User: How can a binder cover exposed aromatic and aliphatic side chains while satisfying the charged and polar groups around them? That is the problem at this site on a Kocuria sugar O-acetyltransferase.

Target: MGHAGRNVHFEPTLRVEFGFNISVGDDFYVSFDCVMLDGGGITIGDSVLIGPRTRIFTTNHALDPDERAAGACMARPVRIGDQAWIGGSVVINPGVSIGDGAVIGSGSVVTSDQPARSVAAGVPARVLREITDRDRTGWPS

Starting binder: SLPDEDAANAKRVLELYMEGEAGESLIRFALSAMMQFARARIDMLEKSDDEEDQKELKEFKKMLKTLQALAKEHEEFKASQ

Modelled complex:
């Protein structure tokens, strides 16, 4: 682990490529059987929850089959903001940034950046709605 | 099911909080975020007549009830401190 804050909890078994290219903040929880392929770098903020079997990839292979056979690939960092909830069985593609306060529903494939304070789900993930002051009723009901 | 697993993760985070192993902001965020997600899914699925969607709707309603019970447990723990 490149950096880890206070109150960090990892359920077994987190599989990583290097580990040193992963940084997490305070109050981080990751559930069972997650994979983080950190060749392109993974940065995770404070107060983040990640559900089981979620995969974070930071490398793509070329689409052209001749270039792919020649070993062409790109490493692009993934960034997850503060107070994000990433559900279970989520796939996060290389280069994606997930904004502060974002929610990604379980079973989603995240192929593009997700706005701060949004709820998204699906394959590919689409924003279902924004989180607004209406949701601050003192307790979400 | 995925909704059951989400609820179990919230319960685990609450347990860590009560043991002093997780902060207040994590459990409050997790409960809030998961309830908001469950409500969004319920709103979408209630509009469908599809049988598979109605099965999924039941799953999210169960998830929401579990989260509401966890939220009550969280408040009771805080009041006892």
């Amino acid at each position: 682990m490149g950096h880890a804050g206070r109150n960090v909890h990892f359920e077994p078994t987190l599989r990583v490529e290097f580990g040193f290219n992963i940084s997490v903040g305070d109050d981080f929880y990751v559930s069972f059987d997650c994979v983080m392929l950190d060749g392109g770098g993974i940065t995770i903020g404070d107060s983040v929850l990640i559900g089981p079997r979620t995969r974070i990839f930071t490398t793509n292979h070329a689409l052209d089959p001749d270039e792919r056979a020649a070993g062409a690939c790109m490493a692009r960092p993934v960034r997850i903001g503060d107070q994000a909830w990433i559900g279970g069985s989520v796939v996060i593609n290389p280069g994606v940034s997930i904004g502060d306060g974002a929610v990604i529903g379980s079973g989603s494939v995240v192929t593009s950046d997700q706005p701060a304070r949004s709820v998204a789900a699906g394959v590919p993930a689409r924003v279902l709605r924004e989180i607004t002051d209406r949701d601050r009723t003192g307790w979400p009901s | 099911s995925l909704p059951d697993e989400d609820a179990a993760n919230a319960k685990r985070v609450l347990e860590l909080y009560m043991e002093g192993e997780a902060g207040e902001s994590l459990i409050r965020f997790a409960l809030s975020a998961m309830m908001q997600f469950a409500r969004a899914r319920i709103d979408m699925l209630e509009k469908s007549d599809d049988e598979e969607d109605q099965k999924e709707l039941k799953e999210f309603k169960k998830m929401l009830k579990t989260l509401q019970a966890l939220a009550k447990e969280h408040e009771e723990f805080k009041a006892s401190q």

Model: It has to match both shape and polarity. Each mutant is compared with the parent sequence, the best binder so far. All structures and effects on binding are computed from a model's assessment of the interface, not measured.

User: What does R28S do to the binder?

Model: Arg28 grazes target Trp139. Predicted affinity decreases with serine, and the model cannot place the binder reliably. That faint contact hardly explains the loss.

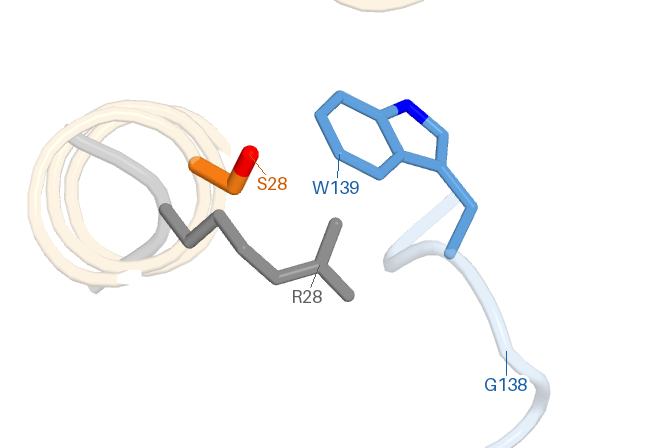
R28S overlaid on the parent pose near target Gly138 and Trp139, with the old side chain gray, the new one orange and target residues blue. These views use one predicted model apiece and draw its polar contacts as dashes; the discussion ignores those that don't recur across predictions.

User: And D6Y?

Model: Asp6 lies against target Trp85 and hydrogen-bonds to target Ser106. Tyrosine is predicted to be deleterious. Its placement is uncertain, but the ring may be too bulky here.

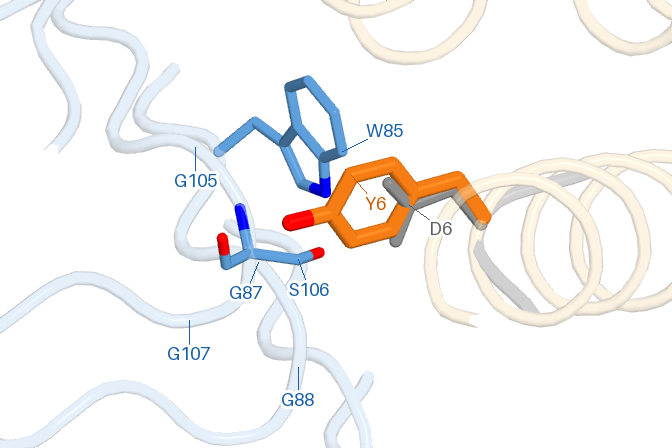
D6Y overlaid on the parent pose near target Trp85 and Ser106.

User: What about N9D?

Model: Asn9 hydrogen-bonds to target Ser31. Predicted affinity increases, so the change is kept. Asp9 retains that bond and meets target Tyr29, while binder Ser25 and Arg28 gain hydrogen bonds to target Asp27 and the Pro140 backbone, respectively. The binder may seat better overall.

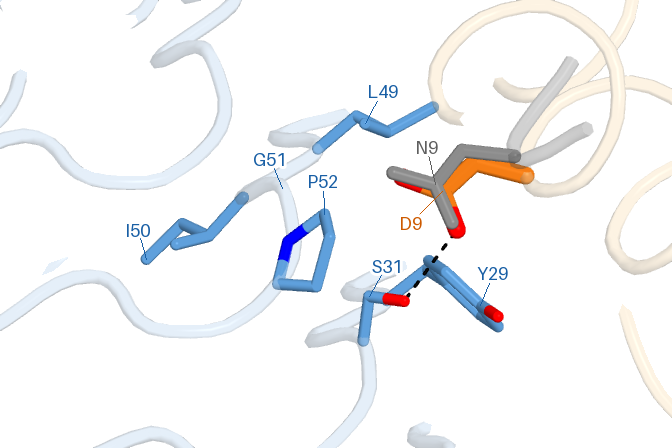
N9D beside target Tyr29, Ser31 and Leu49.

User: How does G23L fare?

Model: The backbone of loop residue Gly23 hydrogen-bonds to target Asp27. Leucine brings a large predicted loss, with no dependable binding arrangement. The turn probably needs glycine's flexibility or small size.

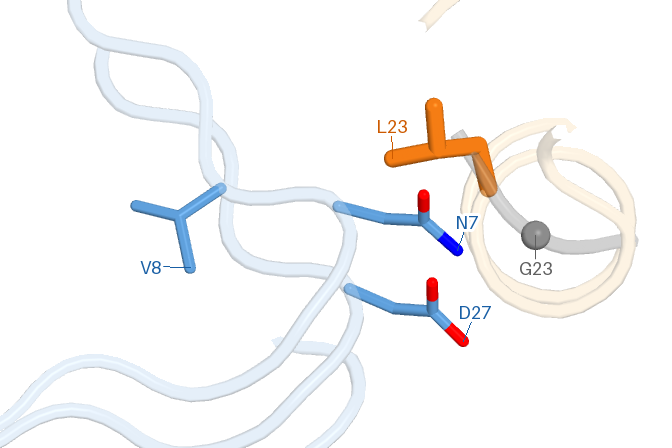
G23L overlaid on the parent pose near target Asn7 and Asp27.

User: And E21D, in the same loop?

Model: Glu21 only brushes target Asn7. The mutant is far less likely to bind, by the model, and its position is unresolved. The contacts do not explain why.

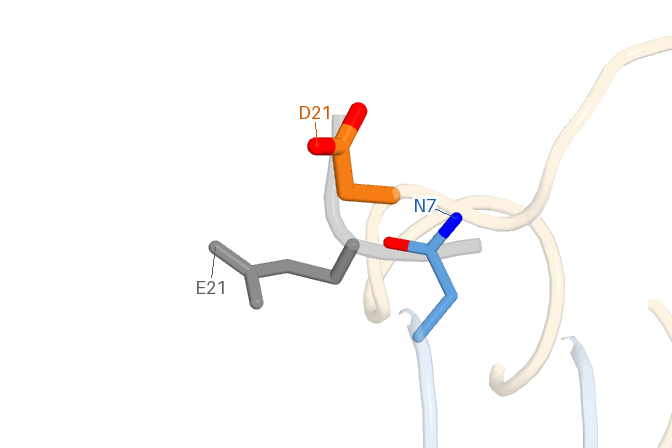
E21D overlaid on the parent pose near target Asn7.

User: What happens with A71F?

Model: Ala71, in the third helix, rests against target Trp139. Predicted affinity is much lower, and no clear complex emerges. Phenylalanine may overfill a space suited to a methyl group.

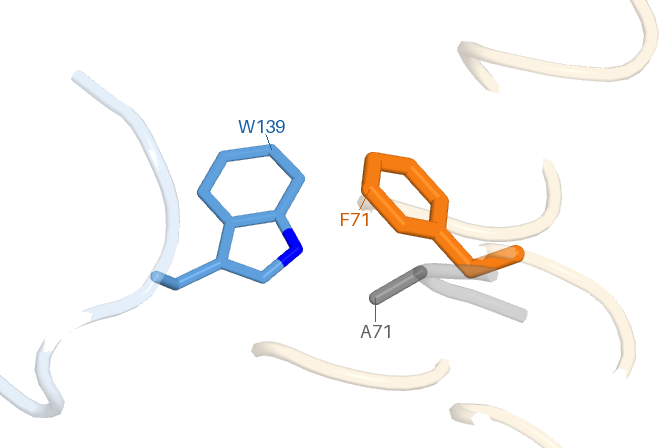
A71F overlaid on the parent pose near target Trp139.

User: What about D6L/F29M?

Model: Asp6 touches target Trp85, while Phe29, in the second helix, covers target Gln83, Ala84 and Trp85. The pair gives a large predicted gain and joins the parent sequence. Both new residues keep those contacts, and Met29 adds target Val48. Flexible methionine may fit these strands better, though this mutant alone cannot separate the changes.

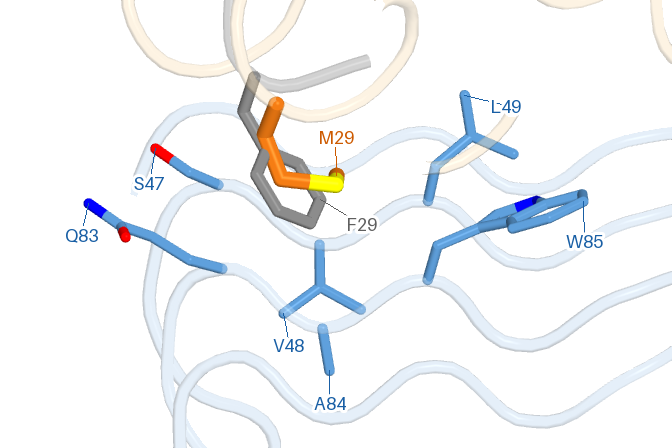
F29M among target Val48, Gln83, Ala84 and Trp85.

User: And E5W?

Model: Glu5, in the first helix, touches target Pro52 and forms a salt bridge with target Arg53. Predicted affinity decreases sharply. Tryptophan contacts both, but packing apparently cannot replace the charge pair.

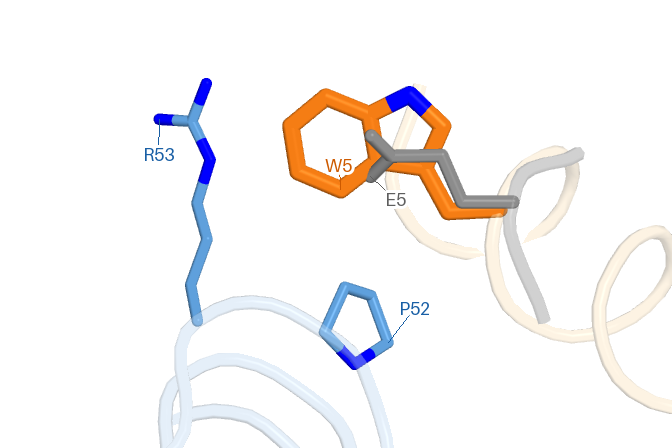
E5W beside target Pro52 and Arg53.

User: How about R12F/E75V?

Model: Arg12 forms a salt bridge with target Glu11 and leans on target Tyr29; Glu75 meets target Trp139. The pair is predicted to be strongly deleterious, leaving the docking uncertain. Losing the salt bridge is a plausible cause, but either change could contribute.

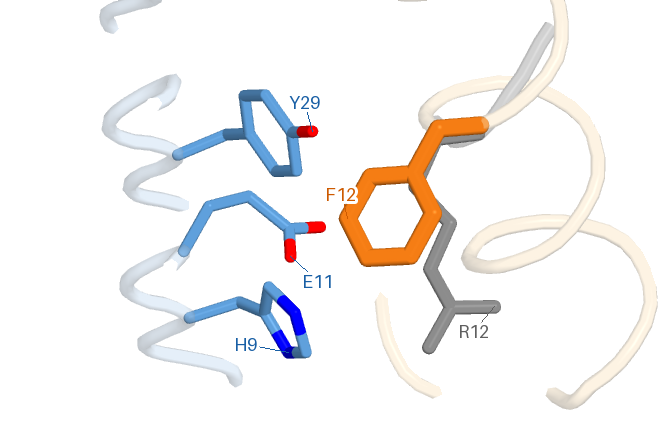
R12F overlaid on the parent pose near target His9, Glu11 and Tyr29.

User: What does Q36I do?

Model: Gln36, in the second helix, sits against target Asp135. This mutant is more likely to bind, by the model, and becomes the parent sequence. Ile36 keeps the contact, and binder Asp9 now reaches target Leu49. Isoleucine may suit the nonpolar surface of nearby target Val119 and Ile131.

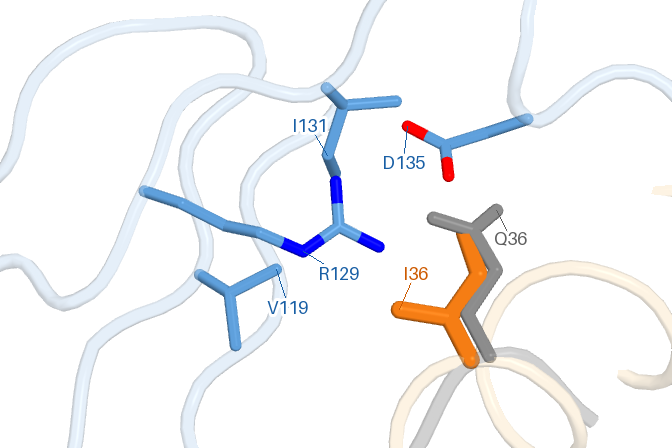
Q36I among target Val119, Ile131 and Asp135.

User: And M34F?

Model: Met34 nestles against target Leu49 and Trp85. Predicted affinity is far lower with phenylalanine, and the model settles on no reliable fit. A rigid ring probably cannot follow the surface as methionine does.

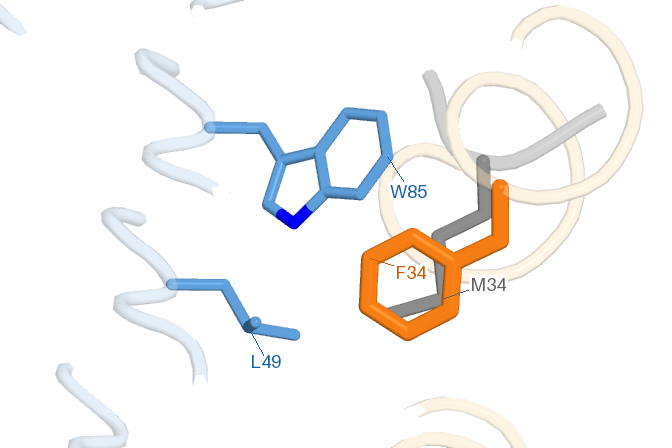
M34F beside target Leu49 and Trp85.

User: What about R12H/M29I?

Model: Arg12 pairs with target Glu11 and touches target Tyr29; Met29 spans target Val48, Leu49, Gln83, Ala84 and Trp85. The result is a large predicted loss. His12 hydrogen-bonds to both former partners but lacks the salt bridge, and Ile29 reaches only target Ser47 and Gln83. Target Leu49 also loses binder Asp9 and Met34 while gaining binder Leu26. Lost charge pairing and thinner packing may both matter.

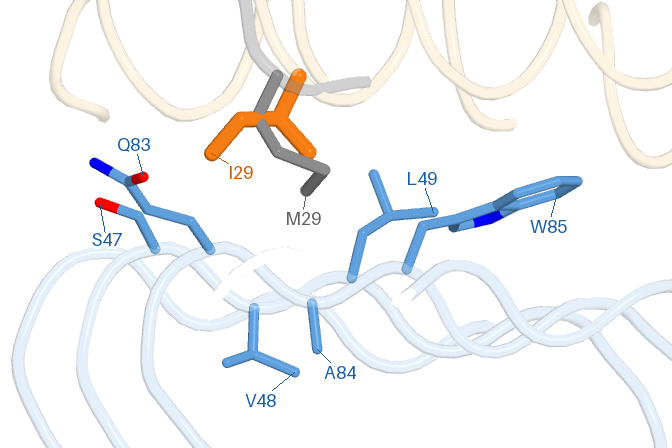
M29I among target Ser47, Leu49, Gln83 and Trp85.

User: How does D9I/L16S fare?

Model: Asp9 hydrogen-bonds to target Ser31 and contacts target Tyr29 and Leu49; Leu16 covers target His9 and Tyr29. Predicted affinity decreases steeply, with no trustworthy placement. Removing a polar anchor, a hydrophobic contact or both could loosen the first helix.

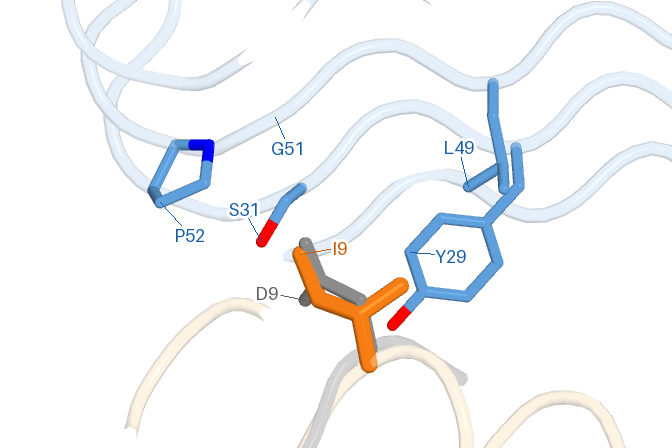
D9I beside target Tyr29, Ser31 and Leu49.

User: And A22N/E75Y?

Model: Ala22 skims target Asn7 and Asp27, and Glu75 is now just within reach of target Trp139 and Pro140. By the model, this mutant is much less likely to bind. Its geometry is unresolved, and such marginal contacts offer no clear explanation.

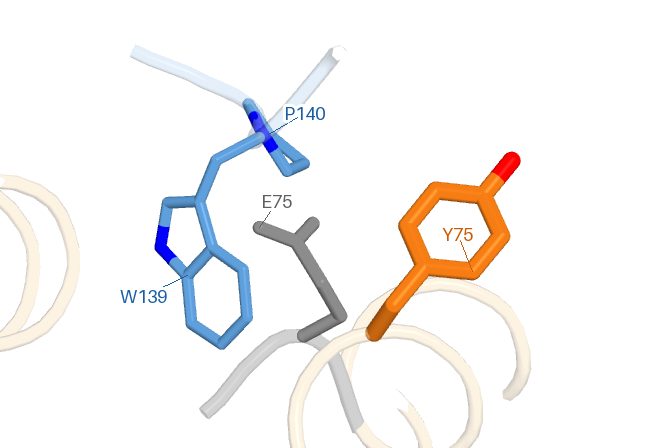
E75Y beside target Trp139 and Pro140.

User: What happens with L6F?

Model: Leu6 rests on target Trp85. Predicted affinity is lower with phenylalanine. The ring adds target Pro52, Gly87, Gly88 and Ser106, but binder Leu2 loses target Ser106 and binder Asp9 loses target Leu49. Its bulk may nudge the helix out of place.

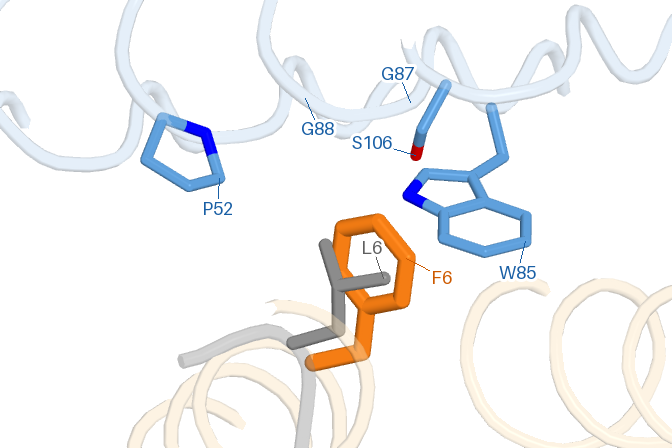
L6F among target Pro52, Trp85, Gly88 and Ser106.

User: How about V13W/A22Q?

Model: Val13 contacts target Tyr29, while Ala22 lightly touches target Asn7 and Asp27. A large predicted loss follows, without a well-defined complex. Tryptophan may crowd the tyrosine, although neither change is tested alone.

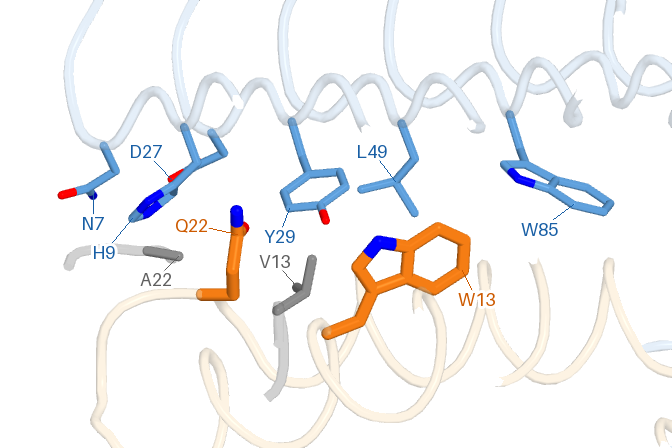
V13W/A22Q near target Asn7, Asp27 and Tyr29.

User: And M29H?

Model: Met29 lies across target Val48, Leu49 and Gln83 through Trp85. Histidine is predicted to be strongly deleterious. It hydrogen-bonds to the target's Ser47 backbone and Gln83, but gives up Val48, Leu49 and Trp85. Polar bonds seem a poor exchange for that hydrophobic cover.

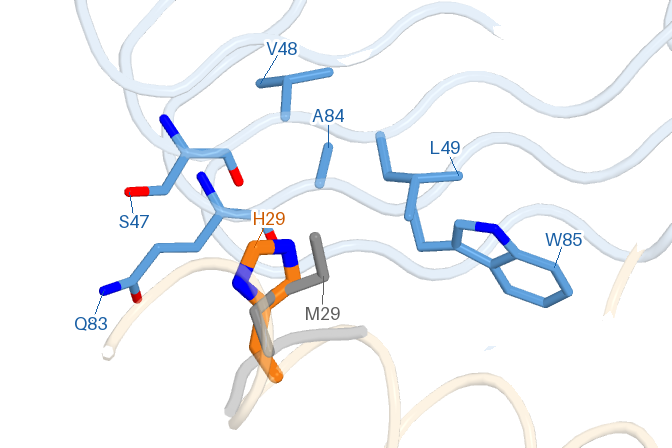
M29H among target Ser47, Val48, Leu49, Gln83 and Trp85.

User: What does L6D do?

Model: Leu6 contacts target Trp85. Returning to aspartate is predicted to be beneficial, and the change is kept. Asp6 still meets that ring and hydrogen-bonds to target Ser106. Binder Ser25 regains its bond to target Asp27, and binder Phe37 picks up target Val103 and Val119. A small polar group seems to fit best, which suggests that F29M drives the predicted gain of D6L/F29M.

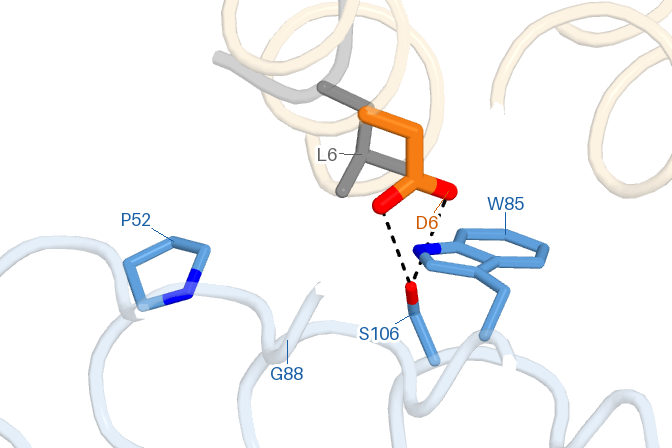
L6D beside target Trp85 and Ser106.

User: Which design ranks highest overall?

Model: The one carrying N9D/F29M/Q36I. Its interface is confidently modelled, and its predicted affinity is much higher than the starting binder's.

Final binder: SLPDEDAADAKRVLELYMEGEAGESLIRMALSAMMIFARARIDMLEKSDDEEDQKELKEFKKMLKTLQALAKEHEEFKASQ

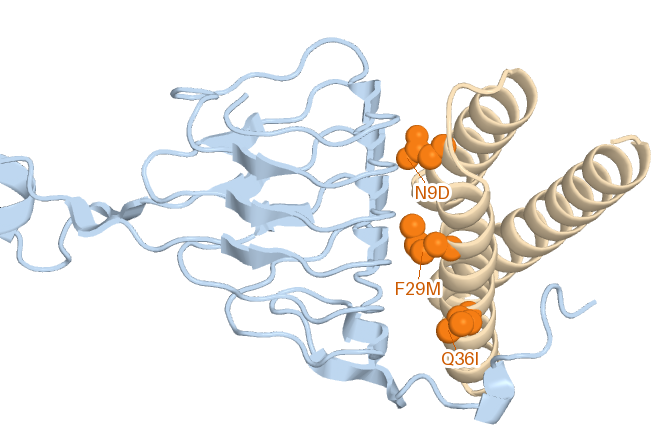
The final complex, with the target pale blue, the binder pale orange and the N9D/F29M/Q36I side chains as orange spheres.

User: So what does this target want from a binder?

Model: The predictions favor flexible hydrophobic side chains at the center, with binder Met29 and Met34 over target Leu49 and Trp85. Binder Phe37 extends that cover, and Ile36 meets target Ile131 and Asp135. On the flanks, binder Val13 and Leu16 cover target Tyr29, while binder Leu31 and Met35 meet target Trp139.

Around this patch, they favor matched polar groups: binder Asp6 and Asp9 hydrogen-bonding to target Ser106 and Ser31, and binder Glu5 and Arg12 pairing with target Arg53 and Glu11. They also favor keeping the binder's Glu21, Gly23 and Arg28.

They argue against aromatic rings at binder positions 5, 6, 34 and 71, histidine at 29, and trading a salt bridge for bulk.